# Swapping side chains on a minibinder for a Microcystis PIN domain protein

This site on a PIN domain-containing protein from Microcystis posed a mixed chemical problem: exposed aromatic and aliphatic side chains lay among acidic and polar ones. A binder had to cover the greasy patches while leaving their polar neighbors with partners or access to water.

Target sequence: MEKPLVFLDTDVLASYLRGDLASVHLFDREILDRFRIAINAIILQELLFLAEVRNQPEIIDRIQEKVTILDFDLVKLDKYWQNARYIRNILVNSNDVLILSSAANCDYLVTYDRQLKKASSYLDNSKQMLVTHEELLEVIDQENIVPYSLSCQGYKSSNFPLSKVI

Starting binder, 66 residues in three helices: DDREQLIRALERQIDRLREMIEVYEDNGSSDSLVEPLIDNLDKLMRMLKRVENGDDVDDFIDFFRR

The predicted pose of the binder on its target:
């Protein structure tokens, strides 16, 4: 029995860590009771960088136990990277592709990055919903998502050994 | 010194990305995975060089992604 899986972009996590109103409640029990939260190795690397630059090692401790780290989906990654190399009308770069190869297997992608949103729609055409924290709460009301969801597919966590970073 | 801390953070990020590439190469991952990771590594190395030369970078996450 699996709750909907929500992929978080770094800018949303950074907003949460700053205490911004748009995201301060992102990890409240109401959200965690209804959703699973995911990132991948690229998002984690960006968080580790922020933690070091800001001299705030507690950043990782605040996030690590609340998220699942997803692998890249190699089939989607291959498709997205080939498309990005041949499409000249949008600026889709390697990080967008790497992030989206994991996020495309989630039910929702939360980001403030308009370029990532454009890349998502251009690369996959799939109906991945892009929401903010407030929109995520609206999804709970509109989609009738109950605590501990009965309808969502689970995704396996990454075995990538990211613990070596410190 | 803020600039030296930034340089150190970038160097550690570069090291982490090299290790990630090594892990995926050891696992036999396809060129499709390794190539975008190498592209990321190249961007980080260019950013490090700019910072070492005294340039300011206002938004590292945005620059890192571009």
């Amino acid at each position: 029995m699996e709750k909907p899986l929500v992929f978080l972009d770094t800018d949303v996590l950074a907003s949460y860590l700053r205490g911004d109103l748009a995201s301060v409640h992102l990890f409240d029990r109401e959200i965690l009771d209804r959703f699973r939260i995911a990132i991948n190795a690229i998002i984690l690397q960006e968080l580790l960088f922020l933690a070091e630059v800001r001299n705030q090692p507690e950043i990782i401790d605040r996030i690590q136990e609340k998220v699942t780290i997803l692998d890249f989906d190699l089939v989607k990654l291959d498709k997205y990277w080939q498309n990005a190399r041949y499409i000249r009308n949008i600026l889709v770069n390697s990080n967008d592709v790497l992030i989206l190869s994991s996020a495309a297997n989630c039910d929702y992608l939360v980001t403030y990055d308009r370029q990532l949103k454009k890349a998502s729609s251009y690369l996959d055409n799939s109906k991945q919903m892009l929401v903010t924290h407030e929109e995520l709460l609206e999804v709970i009301d509109q989609e009738n998502i109950v605590p501990y969801s009965l309808s969502c597919q689970g995704y396996k966590s990454s075995n990538f050994p990211l613990s070596k970073v410190i | 010194d803020d600039r030296e801390q930034l340089i150190r953070a970038l160097e550690r990020q570069i090291d982490r990305l090299r290790e990630m590439i090594e892990v995926y190469e050891d696992n036999g991952s396809s060129d499709s995975l390794v190539e975008p990771l190498i592209d990321n590594l190249d961007k980080l190395m260019r950013m490090l060089k700019r910072v070492e030369n005294g340039d300011d970078v206002d938004d590292f996450i945005d620059f890192f992604r571009r």

All structures were modeled, and the effects on binding are estimates that no experiment has tested. Every swap was made on the binder, in the best version so far, which I call the working design.

## Q5Y and S32G

The binder's Gln5, in helix 1, hydrogen-bonded to the backbone of target Glu52, and its Ser32, in helix 2, to target Asp78. Looking at Q5Y with S32G, the predicted binding verdict was strongly unfavorable. No reliable pose emerged. Tyrosine may have fitted poorly, or glycine may have loosened the helix, but the two effects could not be separated.

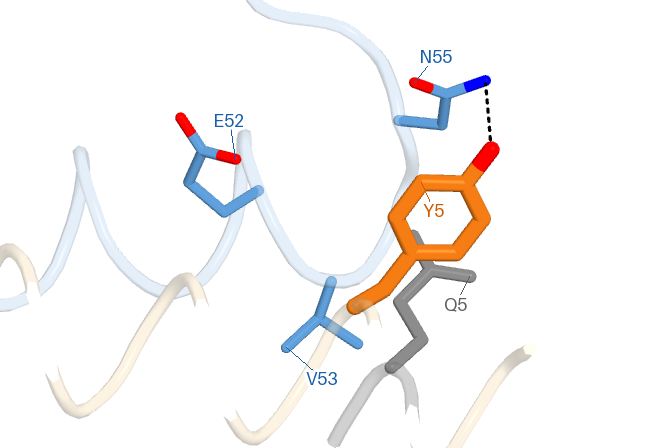
Q5Y near target Glu52, Val53 and Asn55, with the old side chain gray, the new one orange and target residues blue. The close-ups each come from a single predicted structure, whose polar contacts are dashed; the text goes by what most predictions agree on, which may be fewer bonds.

## R65I

Arg65, in binder helix 3, formed salt bridges with target Asp9, Glu46 and Asp113. Following R65I, predicted binding was essentially unaltered, so the starting design stayed. Ile65 rested against target Thr10, and binder Ile61 moved from target Glu46 to Val53. The salt bridges apparently added little net benefit, perhaps because pairing charges means stripping water from them.

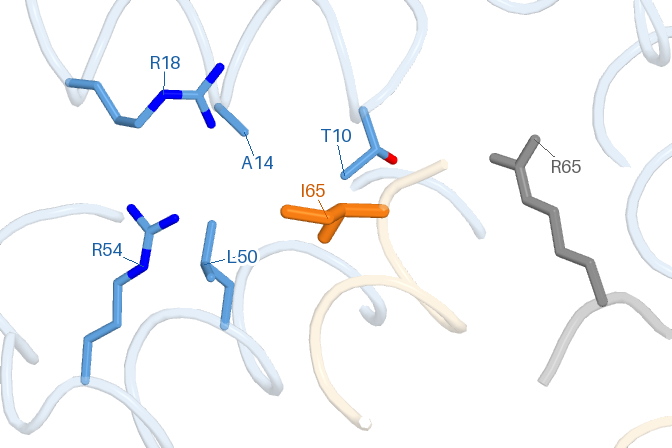
R65I near target Thr10, Ala14 and Leu50, with the old binder laid onto the new pose.

## E19Y and Y24L

In binder helix 1, Glu19 had no lasting target contact, while Tyr24 lay against target Phe72. It seemed from the model that the E19Y/Y24L variant bound far less strongly than the working design. It could not be placed with confidence. Lost aromatic packing was a plausible cause, though Tyr19 could also have contributed.

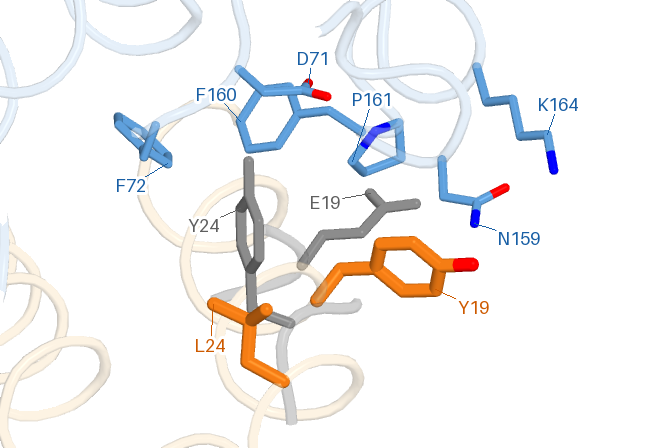
E19Y and Y24L near target Phe72, Phe160 and Lys164.

## D39F

Asp39, in binder helix 2, hydrogen-bonded to target Ser94. D39F on the binder sent predicted binding down. Phe39 still touched that serine, but the hydrogen bond was gone, as was the packing of binder Arg66 against target Gln115. The serine hydroxyl probably preferred a polar partner to a phenyl ring.

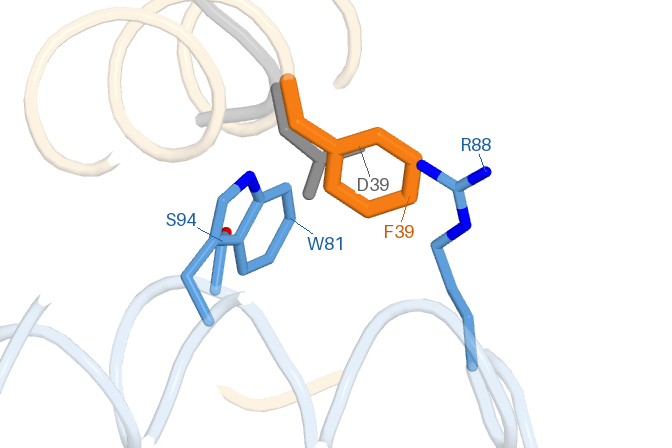
D39F near target Trp81, Arg88 and Ser94.

## L6I

Leu6, in binder helix 1, leaned on target Phe49. As for L6I, computed binding was about the same, and leucine stayed. Ile6 only grazed target Phe49 and Val53, which suggested that close packing from this position was not essential.

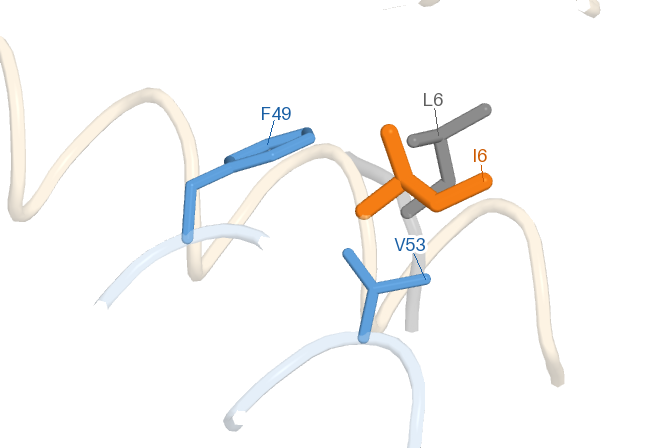
L6I near target Phe49 and Val53.

## L33A

Leu33, in binder helix 2, nestled among target Phe72, Leu74 and Leu77. According to the prediction, the L33A variant bound worse than the working design. Ala33 touched target Asp78 instead, and the pose shifted, rearranging helix 1 contacts around target Phe49 and Glu52. A methyl group was probably too small to fill the hydrophobic patch and hold the binder in place.

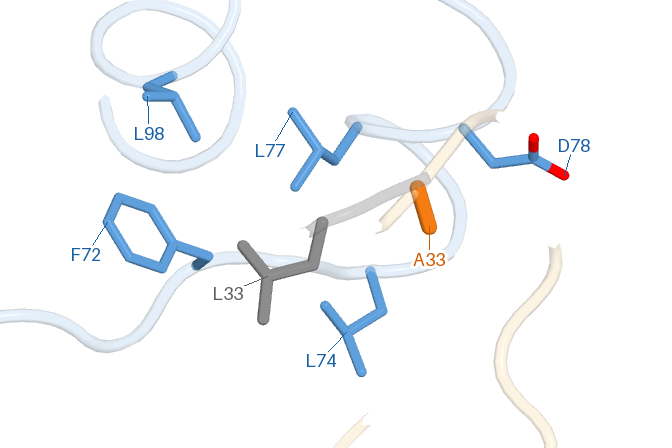
L33A near target Phe72, Leu74, Leu77 and Asp78.

## L10W

Leu10, in binder helix 1, sat against target Phe49. Looking at L10W, the modeled verdict on binding was strongly unfavorable. With no trustworthy pose, there were no contacts to explain it. The fused rings of tryptophan may have been too bulky for the space.

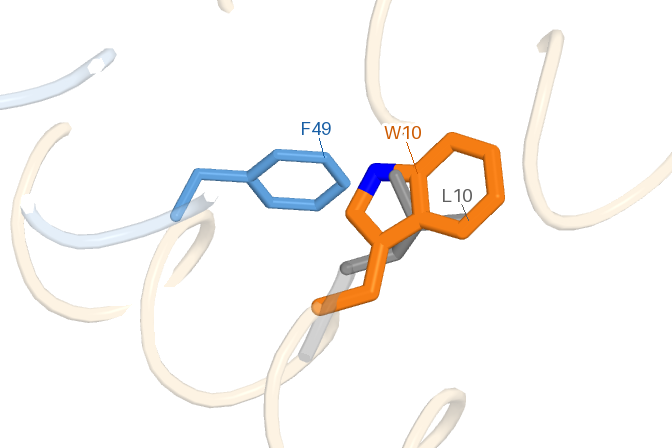
L10W beside target Phe49, with the variant laid onto the earlier design's pose.

## Q13H and R65I

Gln13, in binder helix 1, touched target Gln45 and Phe49 and hydrogen-bonded to the Gln45 backbone. Binder Arg65 paired with the target's acidic cluster. Following Q13H and R65I, predicted binding was enhanced, and this became the working design.

The pose shifted. His13 kept the packing without the hydrogen bond, Ile65 had no consistent partner, and binder Ala9 reached target Val53. Since R65I alone had been neutral, histidine likely made the difference, at least alongside Ile65. Its flat ring may have suited the neighboring target phenylalanine.

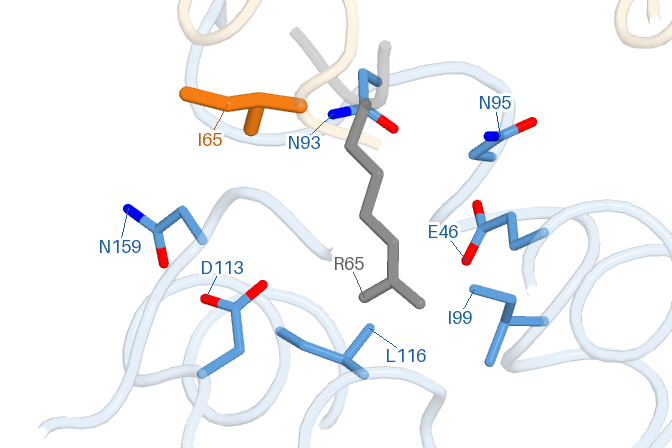
R65I near target Glu46, Asn93 and Asp113.

## Q5R and A9I

Binder Gln5 now hydrogen-bonded to the backbone of target Glu52 and Val53, and binder Ala9, a turn along, touched both residues and target Phe49. The Q5R/A9I variant seemed, in the model, to bind less strongly than the working design. Both new residues kept those partners. Binder His13 gained contacts, but binder Arg12 and Arg16 lost their packing against target Glu52 and Leu48. The added bulk may have changed how helix 1 sat, though neither swap was isolated.

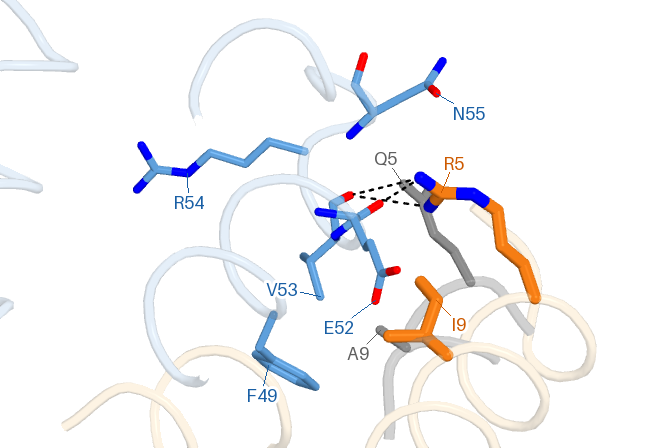
Q5R and A9I near target Phe49, Glu52 and Val53.

## S32A and R66N

Binder Ser32 hydrogen-bonded to target Asp78, and the binder's terminal Arg66 now formed salt bridges with target Asp9 and Glu46. S32A and R66N on the binder left predicted binding flat and were not kept. Ala32 still touched Asp78, while Asn66 found no stable partner. New packing elsewhere, including binder Phe60 on target Val165 and binder Phe63 on target Phe160, may have offset any polar losses.

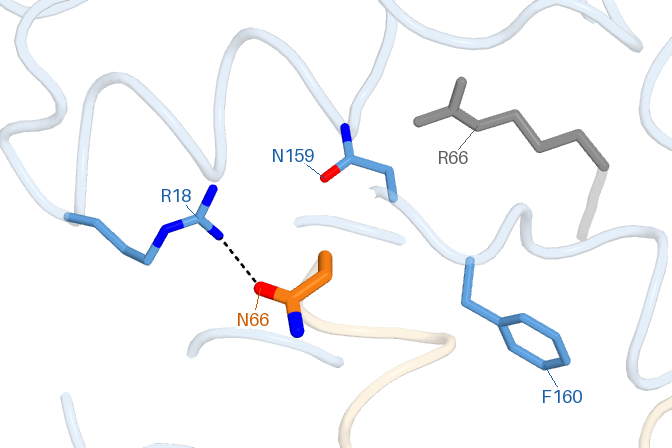
R66N near target Arg18, Asn159 and Phe160, with the old binder laid onto the new pose.

## R12Y and L37D

Arg12, in binder helix 1, lay along target Glu52, and Leu37, in binder helix 2, met target Leu98. With R12Y and L37D, computed binding suffered badly. No dependable pose was found. Putting a carboxylate against a leucine would be costly and was the likelier cause, but Tyr12 could not be cleared.

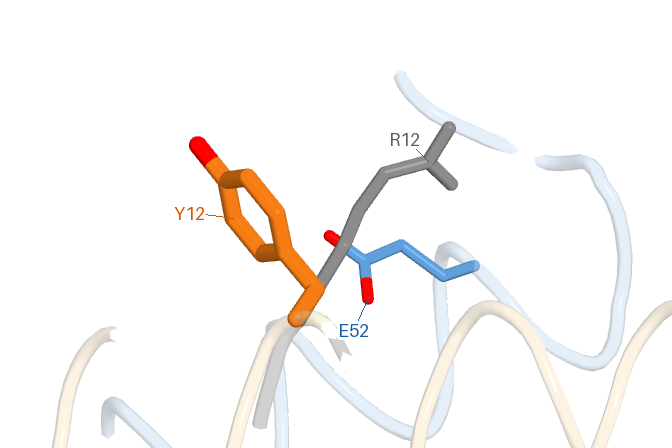
R12Y beside target Glu52, with the variant laid onto the earlier design's pose.

## S32A

This design changed only binder Ser32, the hydrogen-bond partner of target Asp78. According to the prediction, the S32A variant bound much like the working design, which stayed. Ala32 remained against Asp78, and binder Met20 picked up target Gln45. The hydroxyl therefore looked dispensable.

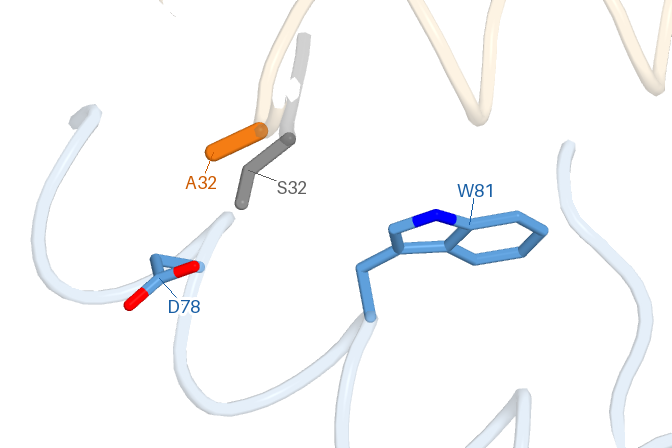
S32A near target Asp78 and Trp81.

## V23F

Val23, in binder helix 1, made no sustained contact with the target. Looking at V23F, the predicted binding verdict was favorable, and the swap joined the working design. Phe23 reached the target loop of Asn159, Phe160 and Pro161, and binder Met20 also met Phe160. The ring probably spanned a gap that valine could not, offering a flat face to the loop's phenylalanine and proline.

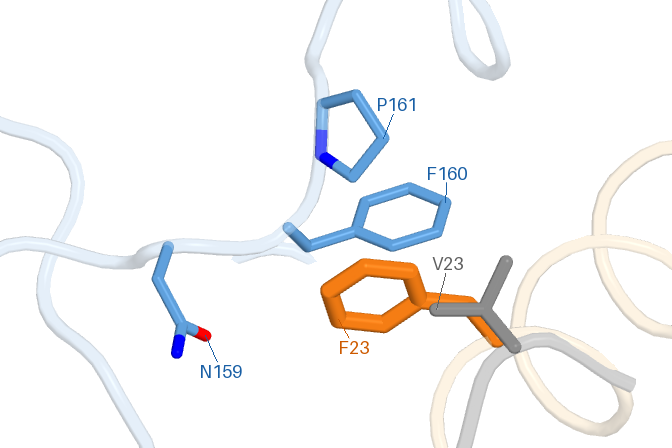
V23F near target Asn159, Phe160 and Pro161.

## L10Y and E19A

Binder Leu10 contacted target Phe49, while binder Glu19 only brushed target Phe160 and Lys164. Following L10Y and E19A, modeled binding was about unaltered, and neither was kept. Tyr10 held on to Phe49, although binder Leu6 lost it, and Ala19 skimmed Phe160. Position 10 apparently had room for a single aromatic ring, even though tryptophan had fared badly.

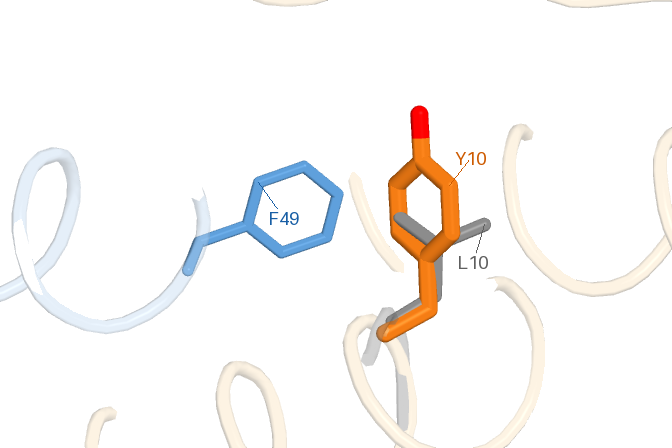
L10Y beside target Phe49.

## S32A and P36A

In binder helix 2, Ser32 bonded to target Asp78, and Pro36 sat against target Trp81, Ser94 and Leu98. It seemed from the model that the S32A/P36A variant bound about as strongly as the working design, so it was not adopted. Ala36 kept Trp81 and Leu98 but lost Ser94, while binder Ala32 and Asp39 gained contact with Trp81. Small side chains appeared sufficient here.

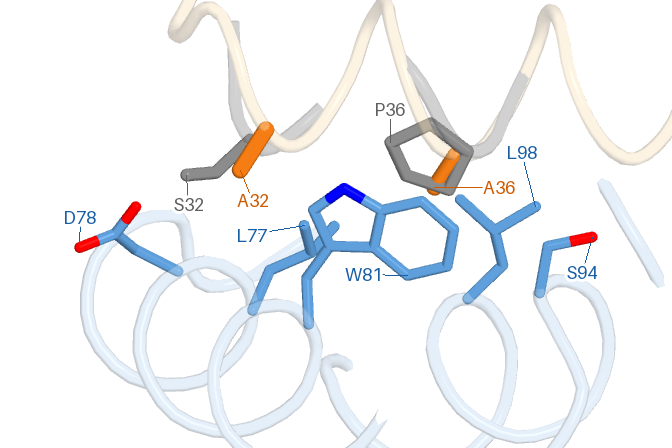
P36A and S32A near target Asp78, Trp81, Ser94 and Leu98.

## R16I and I65V

Arg16, in binder helix 1, lay against target Leu48 and Val165, and binder Ile65 now touched target Leu50. On the matter of R16I with I65V, predicted binding suffered greatly. Ile16 met target Gln45 and Val165 but not Leu48, and Val65 hardly reached Leu50. Binder Arg12 and His13 lost their packing against target Glu52 and Phe49, although other contacts formed. Shorter side chains may have unsettled the fit, but neither swap could be blamed alone.

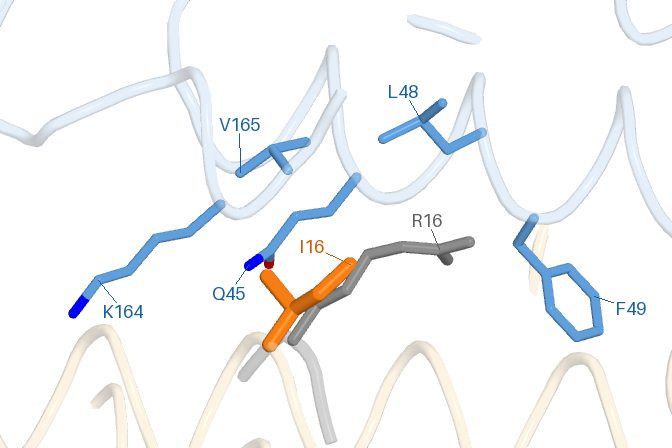
R16I near target Gln45, Leu48 and Val165.

## E19D and F23L

Binder Glu19 lay at the fringe of target Phe160 and Lys164, and binder Phe23 covered the target loop from Asn159 to Pro161. According to the prediction, the E19D/F23L variant bound worse than the working design. Neither new residue held a target contact. Losing the ring was the likelier reason, though aspartate also tends to destabilize helices.

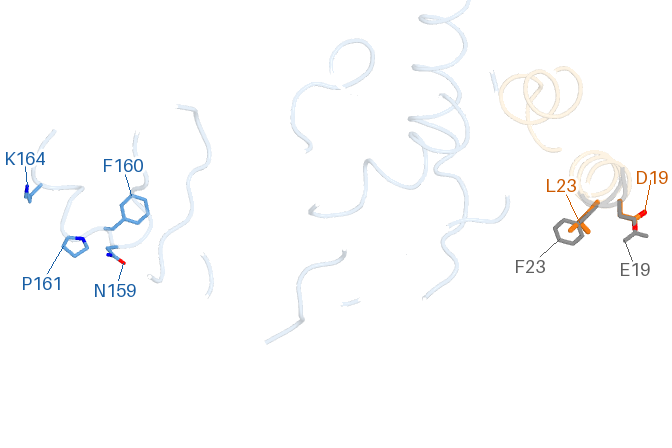
F23L and E19D near target Asn159, Phe160, Pro161 and Lys164.

## F23I

Here binder Phe23, resting on the same target loop, was swapped alone. Looking at F23I, the computed binding verdict was unfavorable. Ile23 did not engage the loop, and binder Met20 lost target Phe160. Valine, leucine and isoleucine had all missed this surface, suggesting that it took the reach and shape of a ring as well as hydrophobicity.

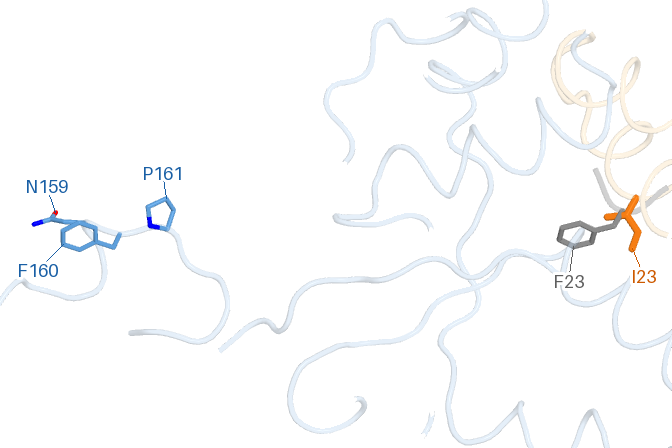
F23I near target Asn159, Phe160 and Pro161.

## The resulting binder and what the target wants

The best design carried Q13H, V23F and R65I. It had a confidently modeled interface and was predicted to bind far better than the start.

Final sequence: DDREQLIRALERHIDRLREMIEFYEDNGSSDSLVEPLIDNLDKLMRMLKRVENGDDVDDFIDFFIR

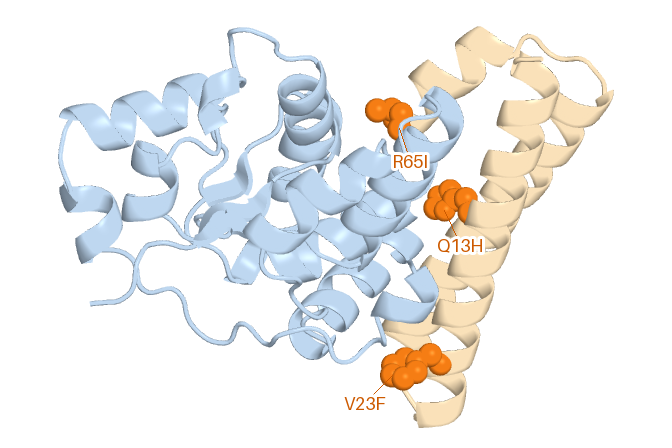
The whole final complex, with the target pale blue, the binder pale orange and the side chains changed by Q13H, V23F and R65I as orange spheres.

On binder helix 1, the predictions favored surrounding target Phe49 with Leu6, Ala9, Leu10 and His13, with a long Arg16 reaching target Leu48 and Val165. Further along they favored aromatic rings, with binder Phe23 on the target's Phe160 loop and binder Tyr24 on target Phe72. The evidence for positions 9, 13, 16 and 24 came only from paired swaps.

On binder helix 2, they favored leucine-sized hydrophobes at position 33 and probably 37, and a hydrogen-bonding residue at 39 facing target Ser94. Small residues sufficed at binder positions 32 and 36. Binder position 65 did not need a charge, and in the final model binder Arg66 served the target's acidic cluster.

The predictions argued against tryptophan at binder position 10, aliphatic residues at 23, alanine at 33, phenylalanine at 39 and, less certainly, a negative charge at 37.